Minibinder against an ArsR-type HTH domain: going through the interface mutation by mutation

The surface to cover here is a mostly greasy groove on a bacterial HTH arsR-type domain-containing protein, built from several helices and a loop, with a few positive charges around it. ArsR-family proteins are typically DNA-binding transcriptional regulators. The binder is a 64-residue minibinder that lays two helices along that groove. Everything below is computed, not measured: a structure prediction model supplies the complexes, and each effect comes from comparing their predicted interfaces.

Target sequence: MDPWVFERAARVIRVLGHPLRLRILESLEIGERNVADLQDELEANQAVISQQLAILRAEDVVAARRDGPRGYYRIIEPKVSHILDCIRQCDLPGRNDLIPLAGLAVLGAGVGDRSDGPDGPPGRRPHP
Starting binder, the first reference: SSDSDEIKDQLEKLLDAFARKLGKFIREELKKEGGGDPKAVLKAFEKISDEFAEKIEKLAKKAN

Predicted starting complex, target first:
């Protein structure tokens, strides 16, 4: 077997190791999305979405096409759909149900500020 | 030889194990009020993905 296959699989796993990237990919399974679509669906700001899309594109997990001033993204890595299905159908004590990836906590602490700017270190936004 | 087939099976098992471990973590976090602590969730995602990515990388060395 070609070693490149394993190296690619490892890179894909690391790309999937981020909650917001999983939610983006799940949205893209339905159809192509631009940044505004993802903002609305995921309730995340444009900068955060664009940063994650840049990572996904750099790893050849998604591709972008332009339609006027907007870029539309689609999944181009075949392993994504299979792995997402397995994640959604994971086995837990008792019977499994589909896991709603939309329920994952949205991370904004490292990249987002409050609307007014920081009063202190706002990089942490956990529940107290 | 069957070595290539065996290693391919191990890759598929590692991908499945990754998905199951991550899915189990997600389900447990979703039971918590508010869906868990965002920083803890991110750290766990990174830890789980690195764990299995490293296992796959070690498997690649055996395939050479």

On the target, F6, A9, A10 and I13 form one greasy stretch, with R14 beside it. G17, H18 and P19 follow, then H82, I83, C86 and I87 on another helix, and finally I99, P100, L101 and L104. Binder helix 1 (roughly I7 to L30) runs from F6 past I83 and C86 to P100. Binder helix 2 (roughly P38 to A63) covers H18 and P19, then I13 and R14, and ends at F6.

Round 1 makes four mutations in helix 1: S4Y, F18V, A19I and I26V. In the reference, S4 only grazes target M1, F18 sits against I13, L16 and I83, A19 lies on C86 and I87, and I26 covers L101 and L104. The S4Y/F18V/A19I/I26V variant is predicted to show much poorer binding. The model no longer places the binder with confidence, so there are no new contacts to read. One plausible reason is that valine is a much smaller filler than phenylalanine at 18, but the four mutations can't be separated. The reference stays.

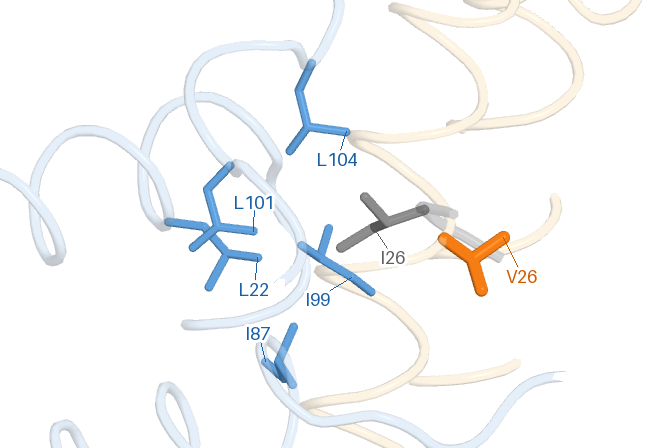
Binder I26V, old side chain gray and new one orange, laid onto the earlier design's pose, with target L22, I87, I99, L101 and L104 in blue. Throughout, dashed lines are the polar contacts of just the one model drawn; the description keeps to bonds found in a majority of the models.

Round 2 goes to the loop and helix 2 with G35W, G36T, K39H and E57D. G35 brushes target G103 and A105, G36 brushes A105, and K39 brushes L107. E57 does more, lying on A10 and forming a salt bridge with R14. G35W/G36T/K39H/E57D is likely a wash. W35 now grazes R125, T36 grazes L107, and H39 touches nothing steadily. D57 only grazes A10 and loses the salt bridge, perhaps because aspartate is one carbon shorter. P38 and V41 also lose contacts, so the level result isn't explained by what we can see. The reference stays.

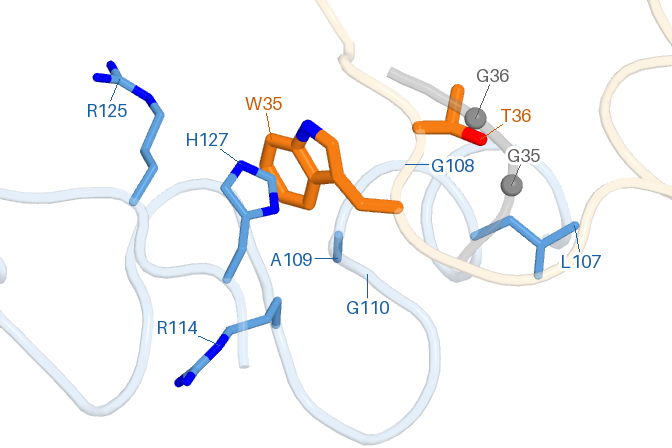
Binder G35W and G36T, with the old binder laid onto the new pose, near target L107, G108, A109, G110, R114, R125 and H127.

Round 3 combines K8R, D16E, I26V and F45I. K8 lies on target M1, D16 grazes H82 and C86, and I26 covers L101 and L104. F45 is the big one, reaching G17, H18, P19, L22 and L104. Here is the call for K8R/D16E/I26V/F45I: predicted binding is down. R8 and V26 keep their contacts and E16 still grazes C86, but I45 loses H18 and L104. The likely reason is that isoleucine is smaller than phenylalanine and has no aromatic ring. The reference stays.

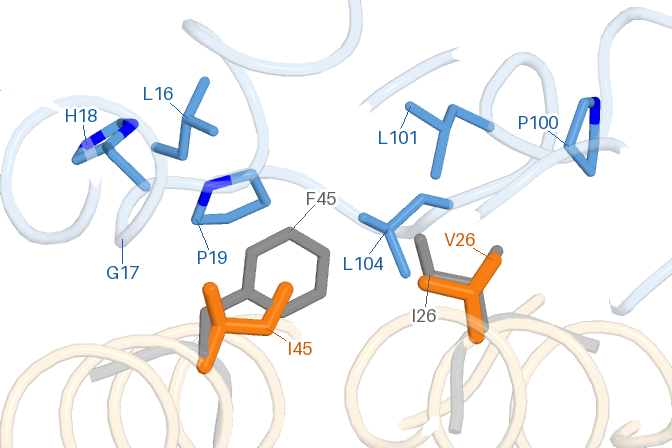
Binder F45I and I26V beside target L16, G17, H18, P19, P100, L101 and L104.

Round 4 tries S4D, K13E, G23P and E54D. S4 grazes target M1, K13 has no steady contact, G23 grazes I87 and I99, and E54 grazes R14. The S4D/K13E/G23P/E54D variant is predicted to show much poorer binding, with no trustworthy placement of the binder. None of the old residues does much at the interface, so lost contacts are a poor explanation. More likely G23P is involved, since proline in the middle of a helix tends to disrupt it, though this round doesn't isolate it. The reference stays.

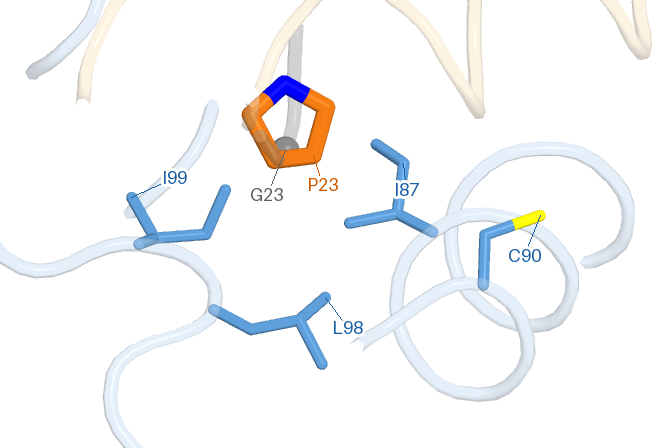
Binder G23P near target I87, C90, L98 and I99.

Round 5 is A19F, R27F and I56L. A19 sits on target C86 and I87, R27 lies along L92 and I99, and I56 is buried against F6, A9, A10 and I13. A19F/R27F/I56L is likely a setback, and a large one. Again the predicted pose can't be relied on. My inference is that phenylalanine is too bulky where alanine sits close to C86 and I87, but the other two mutations could share the blame. The reference stays.

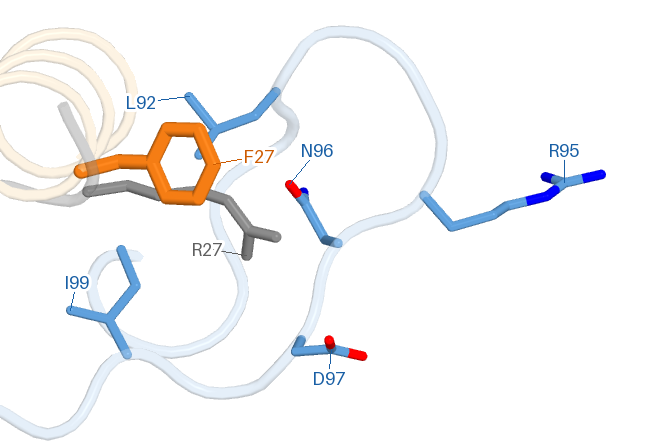
Binder R27F, laid onto the earlier design's pose, near target L92, R95, N96, D97 and I99.

Round 6 brings L15I, L30E and F45M. L15 packs on target I13, L30 touches P100 and G103, and F45 has the broad contact described in round 3. Here is the call for L15I/L30E/F45M: predicted binding is up. I15 keeps I13 and adds I83, while E30 keeps P100. M45 holds G17, H18 and P19 but gives up L22 and L104. Binder R27 loses I99 and now sits near the like-charged R95. Methionine is long and flexible, which may be why it keeps H18 where isoleucine didn't, but the contacts explain the gain only in part. All three mutations carry forward into the new reference.

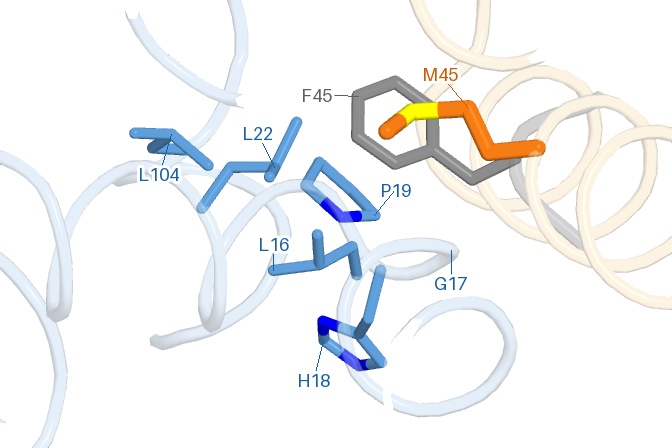
Binder F45M beside target L16, G17, H18, P19, L22 and L104.

Round 7 tests L11A, A19R and A53S. L11 packs on target F6 and A9, A19 on C86, and A53 on A10 and R14. The L11A/A19R/A53S variant is predicted to show much poorer binding, and its pose is too uncertain to interpret. A long charged arginine in place of a small alanine facing C86 is a likely problem, as is losing most of the greasy side chain at 11. The round can't say which matters more. The reference stays.

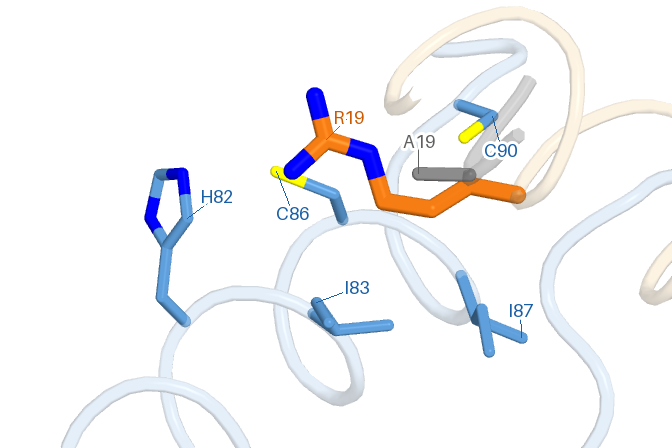
Binder A19R near target H82, I83, C86, I87 and C90.

Round 8 is I26V, G34Y and L42Y. I26 packs on target I99, P100 and L101, G34 has no steady contact, and L42 sits on H18. I26V/G34Y/L42Y is likely a wash. V26 keeps P100 and L101, Y34 brushes L107, and Y42 holds H18 while adding P19. Against that, binder D16 loses its hydrogen bond to H82 and R20 loses C90, so gains and losses may roughly cancel. Valine at 26 looks tolerable in this company. The reference stays.

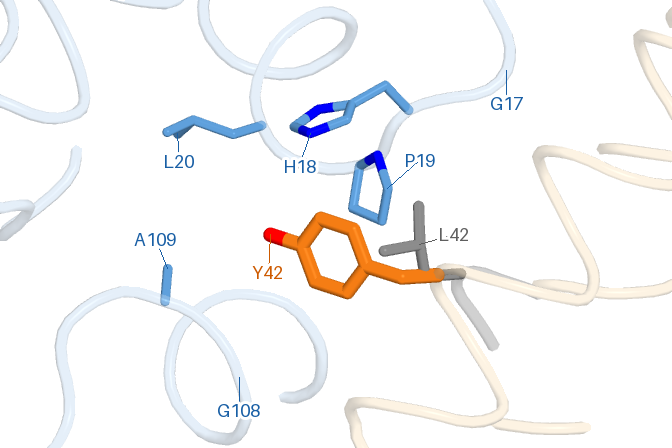
Binder L42Y near target G17, H18, P19, L20, G108 and A109.

Round 9 makes E12R, L22W and L59V. E12 forms a salt bridge with target K79, binder L22 grazes L16, L22 and I87 of the target, and L59 packs on F6. Here is the call for E12R/L22W/L59V: predicted binding is far down. No confident arrangement comes back. E12R puts a positive charge where the partner is already positive, which is a reasonable suspect, but the much larger tryptophan at 22 is another. The reference stays.

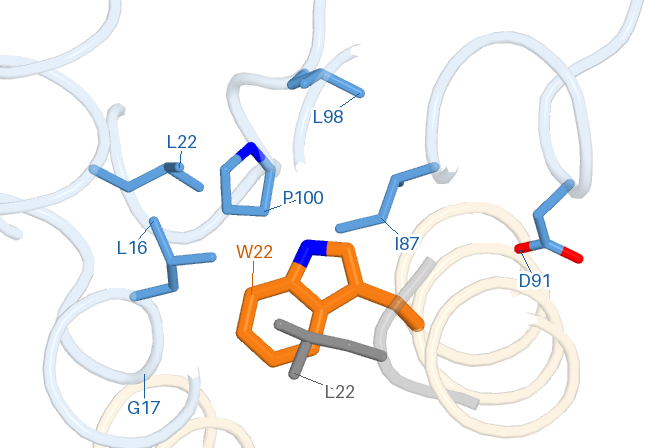
Binder L22W near target L16, G17, L22, I87, D91, L98 and P100.

Round 10 has I15V, R20V, R27K and L42Q. I15 packs on target I13 and I83, R20 on C90, and L42 on H18. R27 hydrogen-bonds to the backbone of R88, packs on L92 and P100, and sits near R95. The I15V/R20V/R27K/L42Q variant is predicted to show unchanged binding. V15 keeps I83 only, V20 keeps C90, Q42 holds H18 and adds P19, and K27 moves to C90. Lysine keeps the positive charge at 27, which may help explain why the swap is tolerated. The reference stays.

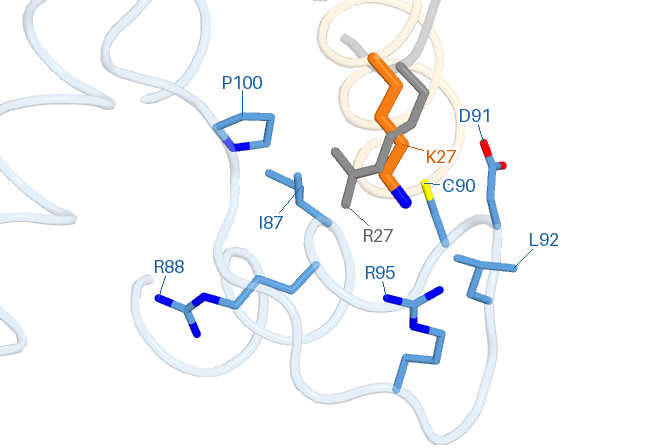
Binder R27K near target I87, R88, C90, D91, L92, R95 and P100.

Round 11 combines I7F, K39R, S49A and E54T. I7 packs on target F6, K39 touches nothing steadily, S49 sits on I13, and E54 grazes R14. I7F/K39R/S49A/E54T is likely an improvement. Oddly, F7 only grazes F6, R39 still has no steady contact, and A49 and T54 touch what their predecessors touched. The contacts therefore don't explain the gain. One possibility is that S49A removes a polar hydroxyl facing greasy I13. All four mutations carry forward into the new reference.

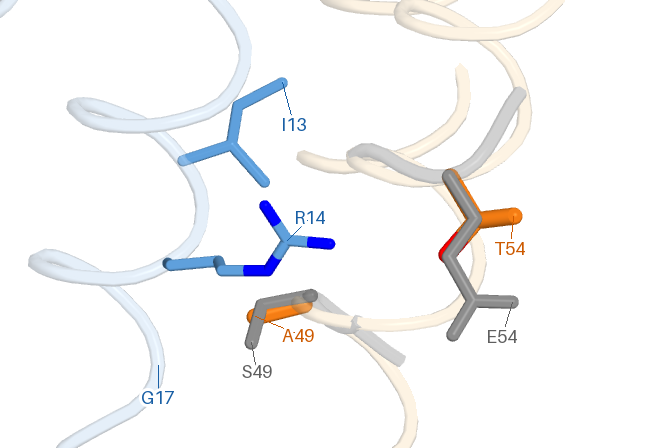
Binder S49A and E54T beside target I13, R14 and G17.

Round 12 adds polar groups with S4D, G23K and L42E. S4 grazes target M1, G23 grazes I87 and C90, and L42 packs on H18 and P19. Here is the call for S4D/G23K/L42E: predicted binding is flat. D4 hydrogen-bonds to the backbone of M1, K23 to the backbone of I87 and R88, and E42 to H18. Meanwhile I15 loses I83 and I26 loses I99. New hydrogen bonds replace contacts with water, so they may add little overall. The reference stays.

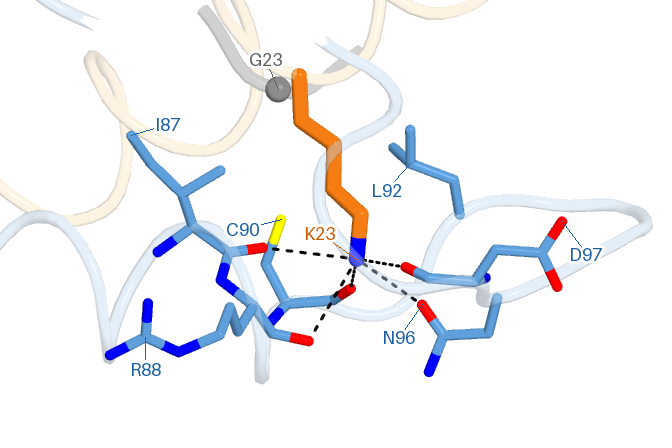
Binder G23K near target I87, R88, C90, L92, N96 and D97.

Round 13 is L11I, F18I, I26L and R27G. L11 packs on target F6, F18 on I13, L16 and I83, and I26 on I99, P100, L101 and L104. R27 hydrogen-bonds to the backbone of I87 and R88, and packs on P100 with R95 close by. The L11I/F18I/I26L/R27G variant is predicted to show much poorer binding, without a pose worth reading. R27G deletes a whole side chain and its hydrogen bonds, a likely contributor, but F18I also shrinks a central contact. The reference stays.

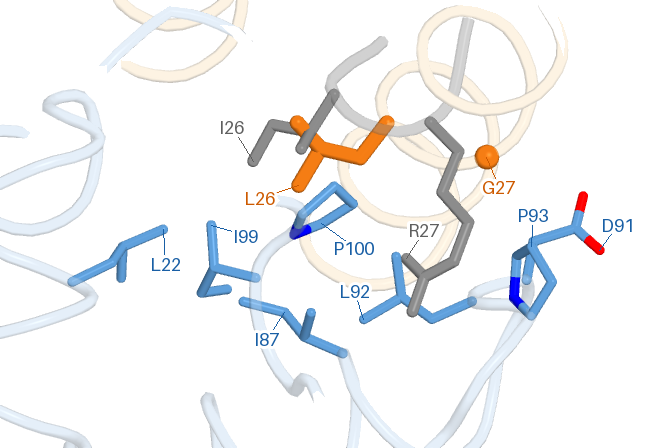
Binder I26L and R27G near target L22, I87, D91, L92, P93, I99 and P100.

Round 14 puts charge into the same area with I26E, R27D and P38K. I26 and R27 have the contacts just described, and P38 packs on target L107. I26E/R27D/P38K is likely a setback, again a large one. E26 only grazes L22 and I87, D27 and K38 touch nothing steadily, and binder E30 loses P100. The likely reason is that a charged glutamate is a poor match for the greasy residues isoleucine was covering. The reference stays.

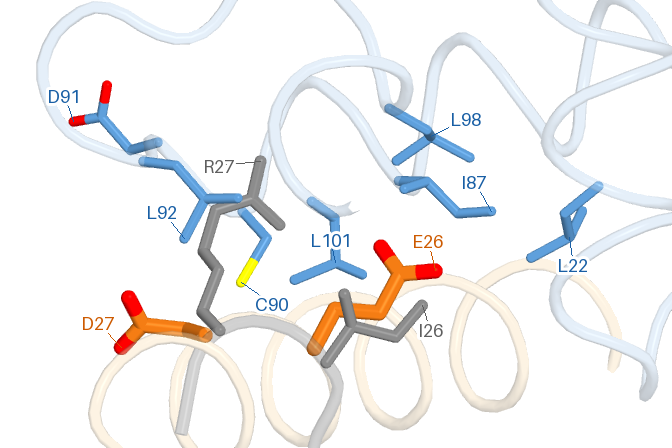
Binder I26E and R27D near target L22, I87, C90, D91, L92, L98 and L101.

Round 15 trims side chains with K8N, V41A and E57D. K8 packs on target M1, V41 on L104, and E57 on A10 while pairing with R14. Here is the call for K8N/V41A/E57D: predicted binding is down. N8 and A41 now only graze M1 and L104. D57 keeps the salt bridge but loses A10, and I15 picks up K79. All three replacements are shorter, so lost packing is the likely reason, with no way to divide it among them. The reference stays.

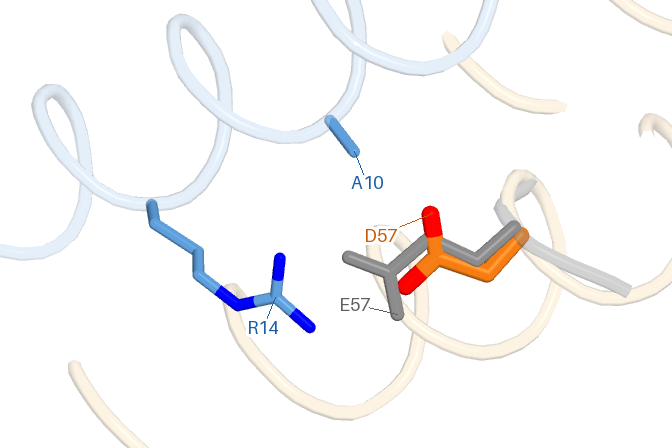
Binder E57D beside target A10 and R14.

Round 16 is G23R, A49V and D50S. G23 grazes target I87 and C90, A49 packs on I13, and D50 forms a salt bridge with R14. The G23R/A49V/D50S variant is predicted to show much poorer binding, and the model can't settle on a pose. D50S removes the negative charge that pairs with R14, a likely part of the loss, though the added bulk at 23 and 49 could matter too. The reference stays.

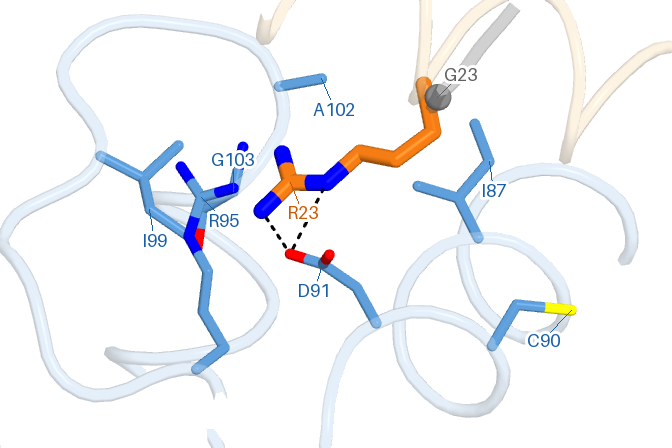
Binder G23R near target I87, C90, D91, R95, I99, A102 and G103.

That leaves the round 11 design as the overall best, predicted to bind better than the start. It carries I7F, L15I, L30E, K39R, F45M, S49A and E54T.

Final binder sequence: SSDSDEFKDQLEKLIDAFARKLGKFIREEEKKEGGGDPRAVLKAMEKIADEFATKIEKLAKKAN

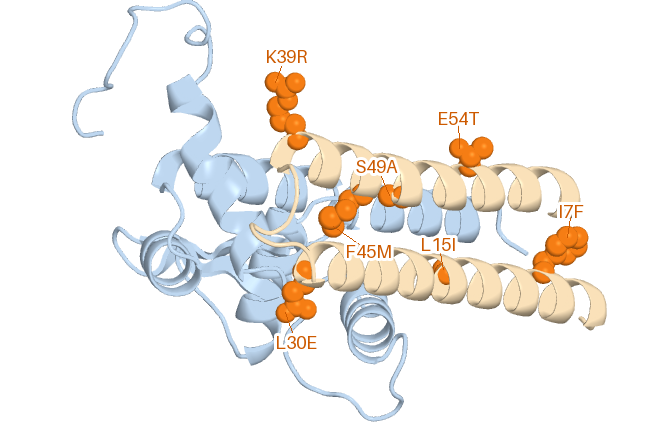
The whole final complex, target pale blue and binder pale orange, with the side chains that differ from the start as orange spheres.

So what does this target want from a binder? The predictions favor a greasy core on helix 1. L11 on target F6, F18 on I13, L16 and I83, and I26 on I99 to L104 are the positions to protect. Every set that changes L11 or F18 falls a long way, though always with other mutations present. At 26, valine gets by in one set, while glutamate appears in a large loss. At 15, isoleucine is in the best design and valine is tolerated.

Keep A19 small: isoleucine, phenylalanine and arginine all appear in large losses against C86 and I87. Keep 27 long and positive. Arginine or lysine holds up, while phenylalanine, glycine and aspartate all sit in losing sets.

On helix 2, a long, flexible methionine at 45 suits G17, H18 and P19, and isoleucine looks weaker. Position 42 is forgiving, since tyrosine, glutamine and glutamate all come out level in their sets. A small alanine at 49 fits beside I13, and valine there falls in a losing set. Near R14, keep the acids D50 and E57, with more doubt about E57 because its aspartate version is level once and worse once. I56, L59 and A60 give the F6 end its greasy cover.

Avoid proline at 23, charge facing the greasy groove, and trimming several contacts at once. Extra hydrogen bonds at the rim aren't a reliable gain. Most of these mutations were tried in groups, so treat the single-position lessons as leads to test one at a time.